User: The target is a putative pterin-4-alpha-carbinolamine dehydratase from Chloroflexota.

Target sequence: MKELLYKSEIEAALADLHGWHYMKGCIVKTVKTEGFLKAISFVNSVAKLSEDQSHHPQISINFSKVSLCVTTHDAGGITKKDIELARKIDHIKC

Starting nanobody, numbered sequentially: EVQLVESGGGTVQPGGSLRLSCEVSGTTISDNFVGWDRQAPGKQRELVATINRRGRINYADSVKGRFAISRDKDKNTVYLEMNNLKPEDTAVYYCDVVYFNRLLGEYEESWGQGTQVTVSS

Predicted structure:
């Protein structure tokens, strides 16, 4: 069973990322932007990456704040796909 | 506010069984990630079992085939049936939930106070 990552593997991978936290079942990040239009621009960039990876986060927008929850639902936990998407999201300028 | 209350712990002999319950208030368990962790004295907290939003269940390798997680949406309650208990299963068991806090605009994780399970010979 190599699809699901153990907690220690997840935490090691997140140590190289910015602002991602492991919570049971998903990895989460909240991004505060400079305003609503910047938040939407950030979300559009996330959407493009998600389509390119065929892997989509749960996205919530509260004015200038964007919250992301990334998980692999069919696996029931965190896989390398979740880490890869989170890493690419970290390269988005906001 | 989200609250979780665990119950059903106790002391049993090796090979015994227990059923843990976790009543959740302040959020709906069927919309969230729920599960059980445990922590033995002097050890790190470890995952035991989870149910995700789609109902996919996962177990730690050490409990597969012996433990069963389930939920009752009408009672907003998560269960852990523990069979063929071993001394290594001795720990405080915590129910937890990951939910979106609409006031903060962030995901949060909440745990109960825990219930003690002791397996002694």
């Amino acid at each position: 069973m190599k699809e699901l990552l153990y907690k220690s593997e997840i935490e090691a991978a997140l140590a190289d990322l910015h602002g991602w936290h492991y919570m049971k079942g998903c990895i989460v990040k909240t991004v505060k932007t400079e305003g609503f239009l910047k938040a939407i621009s950030f979300v559009n960039s996330v959407a493009k990456l998600s389509e390119d990876q065929s892997h989509h986060p749960q996205i919530s927008i509260n004015f200038s704040k964007v919250s992301l929850c990334v998980t692999t639902h069919d696996a029931g936990g965190i896989t390398k796909k979740d880490i890869e998407l989170a890493r690419k999201i970290d390269h988005i300028k906001c | 506010e989200v609250q979780l209350v665990e119950s059903g712990g106790g002391t049993v002999q090796p090979g015994g069984s227990l059923r843990l319950s976790c009543e959740v208030s302040g959020t709906t368990i069927s919309d969230n990630f729920v599960g059980w962790d445990r922590q033995a004295p002097g050890k790190q907290r470890e995952l035991v079992a989870t149910i995700n939003r789609r109902g996919r269940i996962n177990y730690a390798d050490s409990v597969k085939g012996r433990f069963a997680i389930s939920r009752d949406k009408d009672k907003n309650t998560v269960y852990l049936e523990m069979n063929n208990l071993k001394p290594e299963d001795t720990a405080v068991y915590y129910c937890d939930v990951v939910y979106f806090n609409r006031l903060l605009g962030e995901y949060e994780e909440s745990w109960g106070q825990g219930t003690q399970v002791t397996v002694s010979s």

Model: All structures and binding effects here are computed predictions, not measurements.

User: How would you characterise the impact of the binder replacements Leu104Arg/Gly105Thr/Tyr107Phe on the bound state?

Model: It is predicted to be stabilised. In CDR3, Thr105 keeps glycine's backbone hydrogen bond to target Ser67, adds a hydrogen bond to Asn62 and rests against Asn62 and Lys65. Arg104 retains the backbone bond to target Lys65, and Phe107, like tyrosine, covers target Val28, Gln58, Ser67, Leu68 and Cys69. Threonine's added contacts are a plausible cause, though none of the three is tested alone. This design becomes the incumbent.

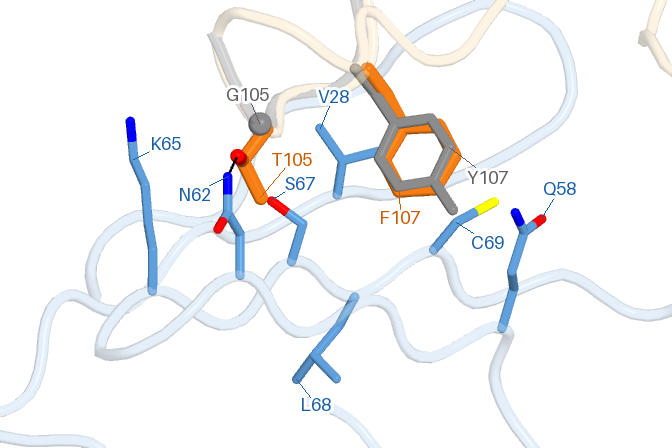
Tyr107Phe and Gly105Thr near target Val28, Asn62, Ser67 and Cys69, with old side chains gray, new ones orange and target residues blue. Each close-up shows one of several predicted models, with close polar atoms joined by dashes; the text follows the consensus of the predictions, so the two can differ.

User: Is Gly35Phe/Arg53Gln/Asp96Glu tolerated without loss of affinity?

Model: No, predicted affinity drops. Phe35 in CDR1 presses on target Lys24, which glycine only grazes. Glu96 in CDR3 keeps aspartate's salt bridge to that lysine but loses its close fit, as do binder Phe33, Leu47 and Thr50. Position 53 remains marginal. Extra bulk may be dislodging the lysine, and the incumbent stays.

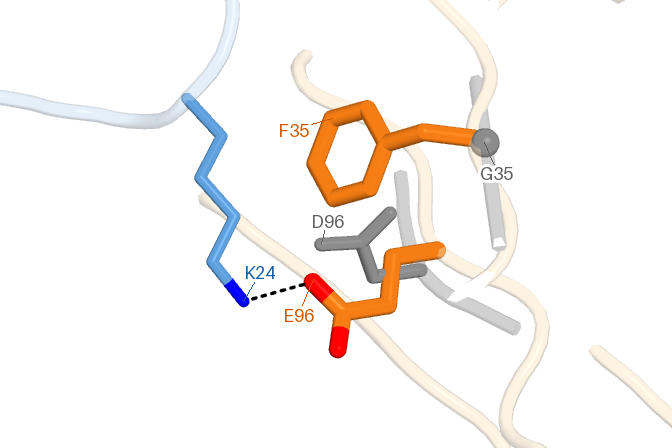
Asp96Glu and Gly35Phe around target Lys24.

User: If the binder carried Arg56Leu/Phe107Tyr/Glu109Tyr, would its binding get stronger?

Model: No, it is expected to weaken. Leu56 in CDR2 lies against target Ala75 and Gly76 but cannot replace arginine's hydrogen bond to the Asp74 backbone. Tyr107 meets the same residues as phenylalanine, and Tyr109 leans on target Lys24, removing a negative charge near it. Their separate effects are unresolved, and none is kept.

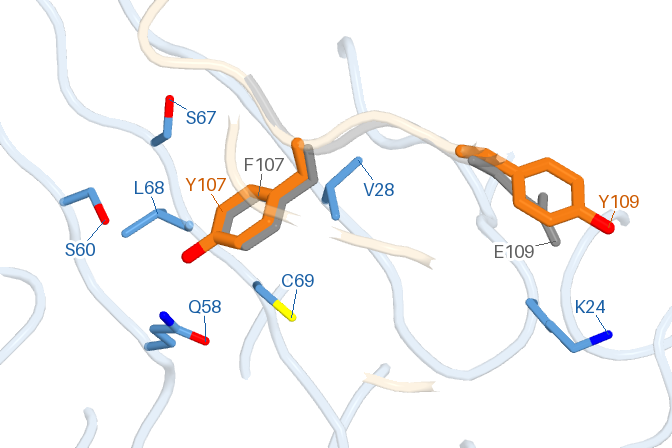
Phe107Tyr and Glu109Tyr with target Lys24, Val28, Gln58 and Cys69.

User: What does Asn52Phe/Arg56Lys/Asn58Val do to the bound state?

Model: The prediction is that it destabilises it. In CDR2, Phe52 trades a hydrogen bond to the target His73 backbone for contact with Gly25, Gly76 and Gly77. Lys56 preserves arginine's contacts, while Val58 gives up a bond to the target Ala75 backbone and touches Gly76. The salt bridge from binder Glu106 to target Lys65 also disappears. The lost polar contacts may outweigh the new packing, and the incumbent stands.

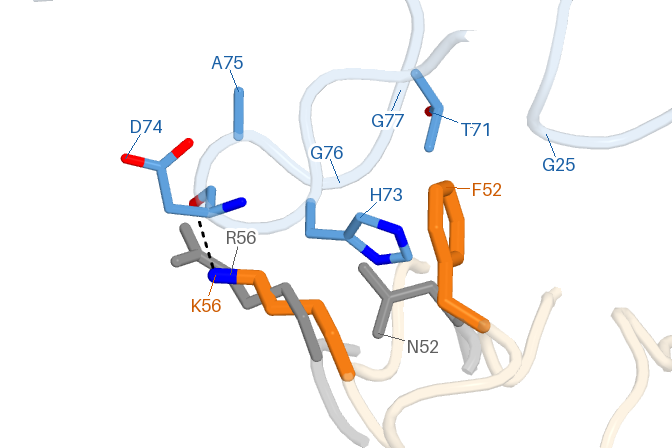
Arg56Lys and Asn52Phe beside target Gly25 and the His73 to Gly77 stretch.

User: Can the binder take Thr105Arg/Glu108Met without losing affinity?

Model: No, the modelled affinity falls. Arg105 keeps the backbone bond to target Ser67 but loses threonine's hydrogen bond to Asn62 and its contact with Lys65. Binder Glu106 also loses its salt bridge, perhaps because arginine adds positive charge beside target Lys65. Position 108 hardly reaches target Met23 either way. The pair is dropped.

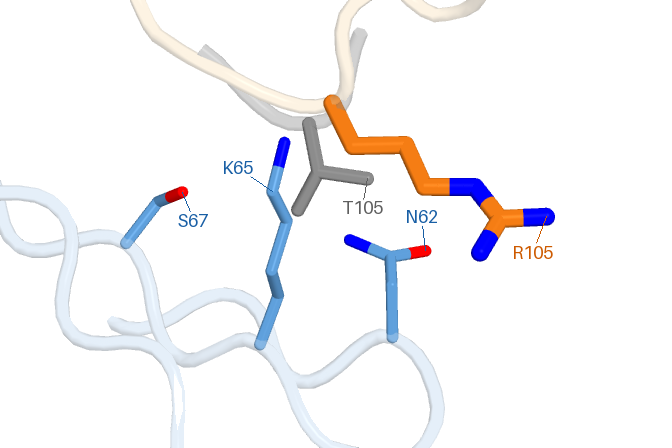
Thr105Arg with target Asn62, Lys65 and Ser67.

User: Would Phe33Ala/Asn52Pro make binding stronger?

Model: No, weaker binding is predicted. Ala33 in CDR1 is too short to reproduce the ring's contacts with target Lys24 and Gly25. Pro52 cannot donate a hydrogen bond, and the link to target His73 goes, as does the salt bridge between binder Glu106 and target Lys65. Either replacement could be responsible, and neither is adopted.

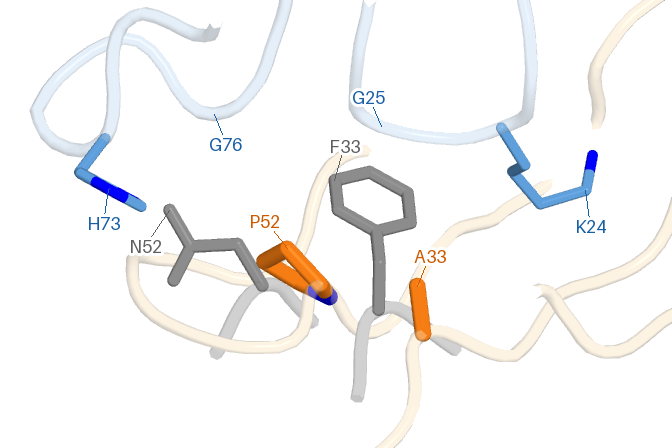
Phe33Ala and Asn52Pro near target Lys24, Gly25, His73 and Gly76.

User: How does Arg56Lys/Asn58Val affect the bound state?

Model: It stabilises the modelled complex. Lys56 lies along target Asp74, Ala75 and Gly76, and Val58 makes nonpolar contact with Leu4 and Gly76. That fit apparently compensates for the two hydrogen bonds to the target backbone that are given up. The earlier design with this pair differs only by Asn52Phe, which implicates Phe52 in its decline. The pair joins the incumbent.

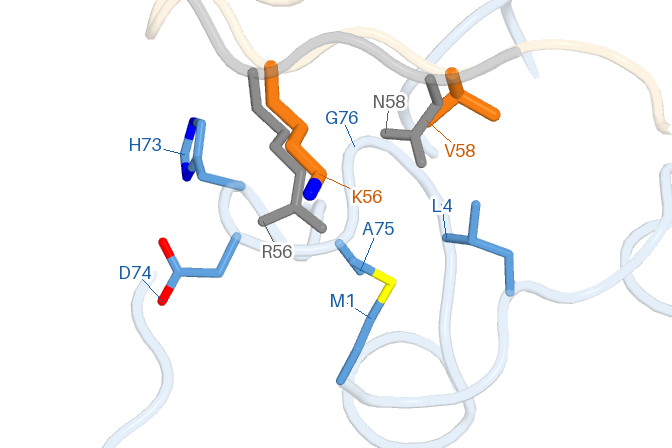
Arg56Lys and Asn58Val with target Leu4, Asp74, Ala75 and Gly76.

User: Is Arg53Gln/Glu108Met tolerated?

Model: Yes, with predicted affinity about unchanged. Gln53 in CDR2 loses arginine's hydrogen bond to target Gln58 and only brushes His73, while position 108 stays peripheral. That bond comes and goes between designs, so it probably contributes little. The incumbent is retained.

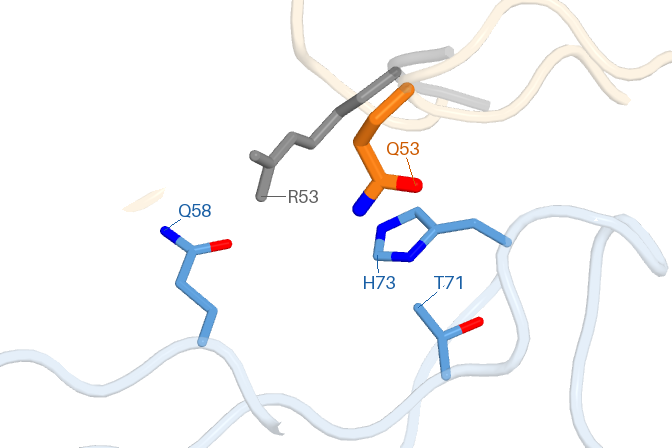
Arg53Gln near target Gln58, Thr71 and His73.

User: With Val34Ile/Thr105Arg/Glu108Lys, would binding get stronger?

Model: No, it is computed to weaken instead. Positions 34 and 108 have little contact before or after. Arg105 again forfeits the hydrogen bond to target Asn62, and binder Glu106 again loses its salt bridge to target Lys65. The repetition points to Arg105, though it is never tested alone. Nothing carries forward.

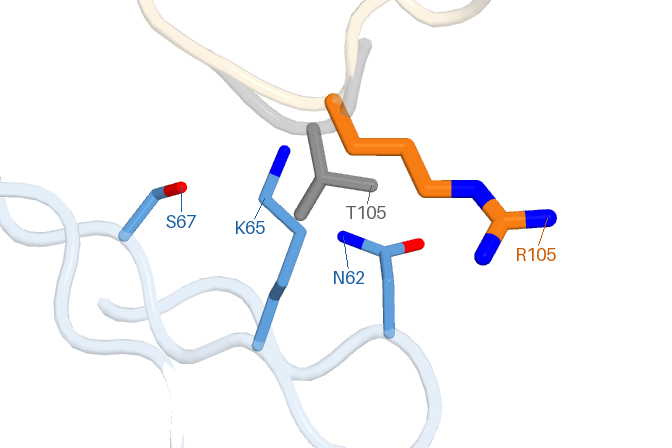
Thr105Arg beside target Asn62, Lys65 and Ser67.

User: How would you characterise the impact of Gly35Arg?

Model: The bound state is predicted to be severely destabilised. Gly35 sits just within reach of target Lys24, and with arginine there, no reliable binding arrangement emerges. There are thus no new contacts to interpret, but a long, positive side chain could both crowd and repel the lysine. Glycine stays.

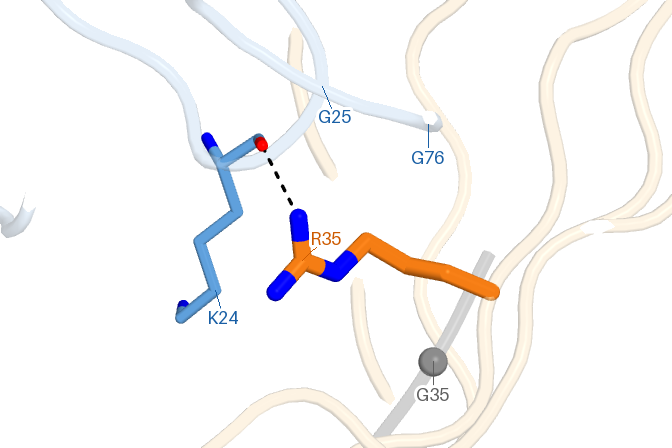
Gly35Arg with target Lys24, Gly25 and Gly76.

User: Is affinity preserved with Gly35Ile/Val98Phe/Phe100Leu?

Model: No, some is lost in the prediction. Ile35 contacts target Lys24, but binder Thr50 no longer does. In CDR3, Phe98 keeps valine's contact with target Met23 and leaves Lys24 for Cys26, Val28 and Cys69, while Leu100 still meets Ser60. As with Phe35, the lysine ends up near binder Arg45, a like charge. Filling position 35 may displace it, though the other replacements could contribute. The incumbent holds.

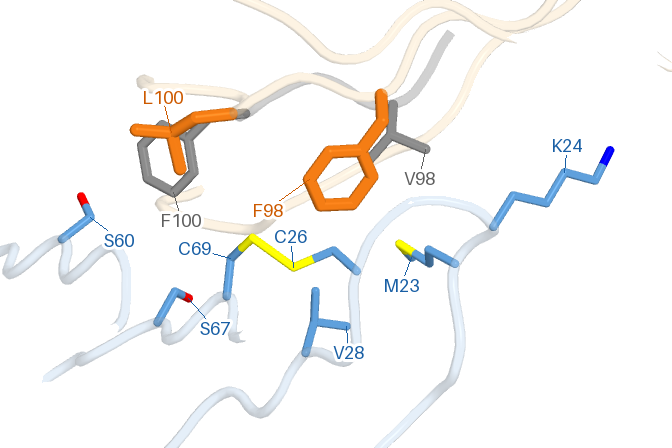
Val98Phe and Phe100Leu with target Met23, Cys26, Val28, Ser60 and Cys69.

User: If the binder carried Glu106Asp, would it bind more strongly?

Model: No, it is expected to bind more weakly. Glu106 in CDR3 rests on target Thr30 and forms a salt bridge with Lys65. Aspartate hydrogen-bonds to Thr30 but loses the bridge. The charge is the same, so glutamate's extra methylene probably supplies the necessary reach. Glutamate remains.

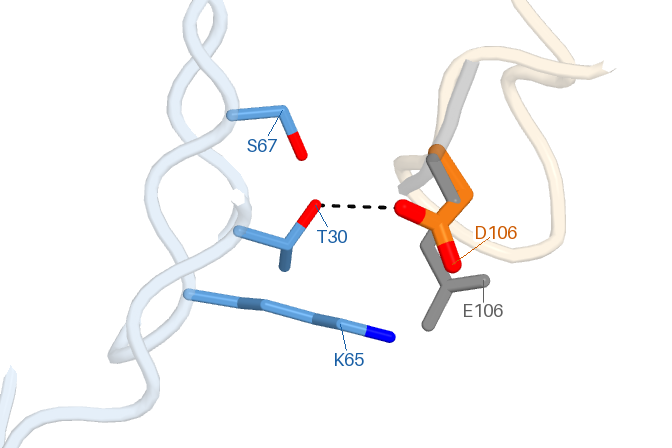
Glu106Asp with target Thr30, Lys65 and Ser67.

User: What is the impact of Phe33Asn on the bound state?

Model: It is stabilised, according to the prediction. The ring's contacts with target Gly25 and Thr71 give way to a hydrogen bond from Asn33 to the Lys24 backbone, and binder Glu109 gains a bond to that backbone too. A small amide seems to suit this loop's exposed backbone better than a ring, offering a bond that the earlier alanine cannot. This becomes the incumbent.

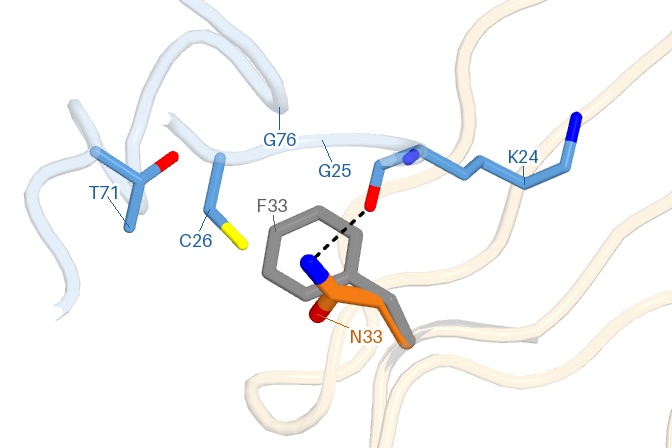
Phe33Asn near target Lys24, Gly25 and Thr71.

User: Is Thr28Ser/Val98Leu tolerated without loss of affinity?

Model: Yes, modelled affinity is essentially the same. Binder position 28 in CDR1 makes no lasting contact with either side chain. Leu98 keeps valine's contacts with target Met23 and Lys24 and adds Cys26, while binder Asn33 and Glu109 settle against Lys24. The added contacts bring no clear benefit, so the incumbent stays.

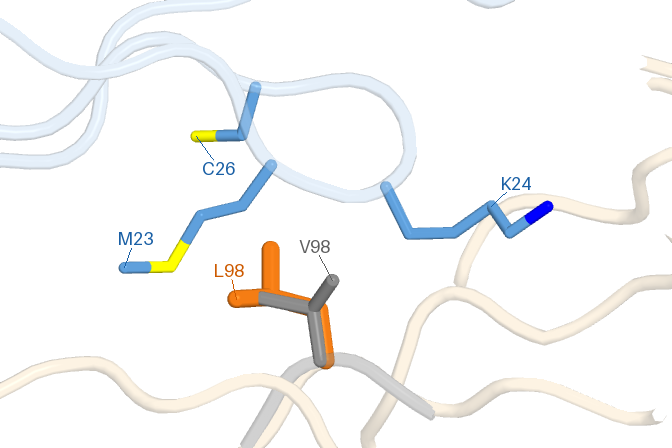
Val98Leu with target Met23, Lys24 and Cys26.

User: Would Ile29Val/Ser30Gly/Val98Leu strengthen binding?

Model: No, predicted binding stays about level. Binder positions 29 and 30 in CDR1 do not engage the target before or after, and Leu98 again extends to target Cys26. There appears to be room for a slightly larger aliphatic side chain, but no need for one. These are not kept.

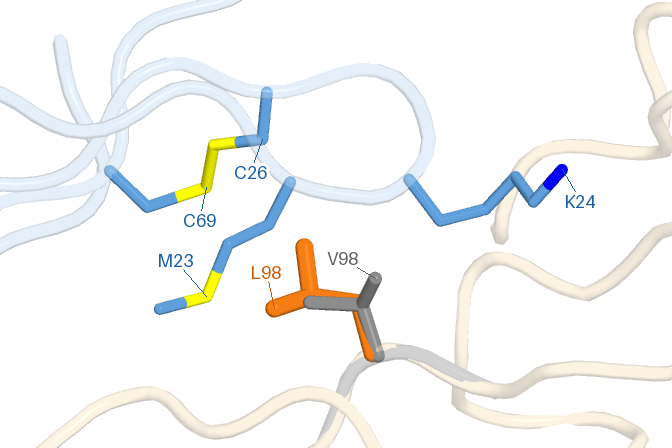
Val98Leu beside target Met23, Lys24, Cys26 and Cys69.

User: How would you characterise the impact of Thr28Ser/Ile29Val/Val98Leu?

Model: The computed bound state is about as stable as before. Binder Ser28 and Val29, like the residues they replace, have no steady partner, and Leu98 adds the same contact with target Cys26. Conservative changes off the interface seem to matter little, and the incumbent is unchanged.

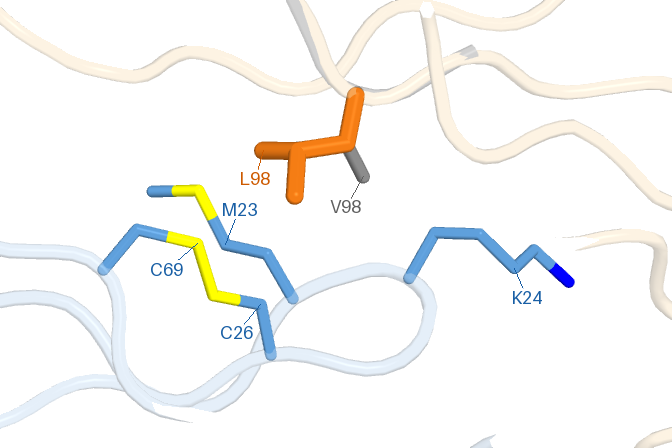
Val98Leu among target Met23, Lys24, Cys26 and Cys69.

User: Which design is best overall?

Model: The one carrying Phe33Asn/Arg56Lys/Asn58Val/Leu104Arg/Gly105Thr/Tyr107Phe. It is predicted to bind far better than the starting nanobody, with a confidently modelled interface.

Its sequence is: EVQLVESGGGTVQPGGSLRLSCEVSGTTISDNNVGWDRQAPGKQRELVATINRRGKIVYADSVKGRFAISRDKDKNTVYLEMNNLKPEDTAVYYCDVVYFNRLRTEFEESWGQGTQVTVSS

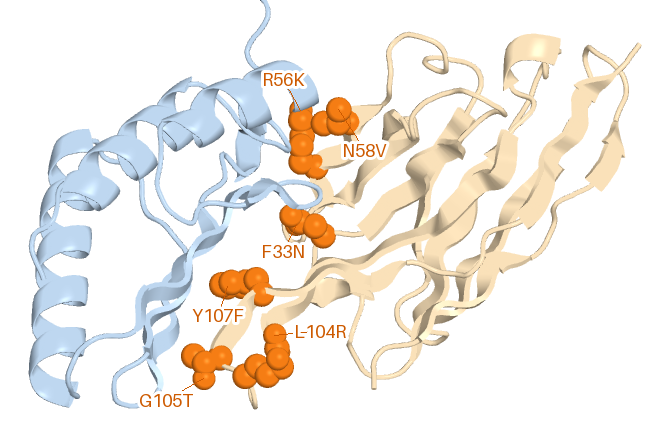
The whole final complex, with the target pale blue, the binder pale orange and side chains that differ from the start as orange spheres.

User: What does this target want from a binder?

Model: The predictions favor a close, partly acidic surround for target Lys24. Binder Asp37 and Asp96 form salt bridges with it, Thr50 and Val98 flank it, and Asn33 and Glu109 hydrogen-bond to its backbone. Glycine is preferred at 35, while valine or leucine serves at 98.

Along the target's strands, they favor backbone hydrogen bonds from binder positions 104 and 105, a small polar threonine at 105 for target Asn62, and a glutamate at 106 long enough to reach target Lys65. Binder Phe107 supplies a ring over the patch around target Val28 and Cys69. In CDR2, they favor Asn52 bonding to the target His73 backbone, with Lys56 and Val58 together fitting against target Leu4 and Asp74 to Gly76.

They argue against arginine at binder position 35 above all, and against aspartate at 106 and phenylalanine at 52. Other bulky residues at 35 and arginine at 105 also look unfavorable, though they appear only in combinations. The replacements tried at binder positions 28 to 30, 53 and 108 show no predicted gain.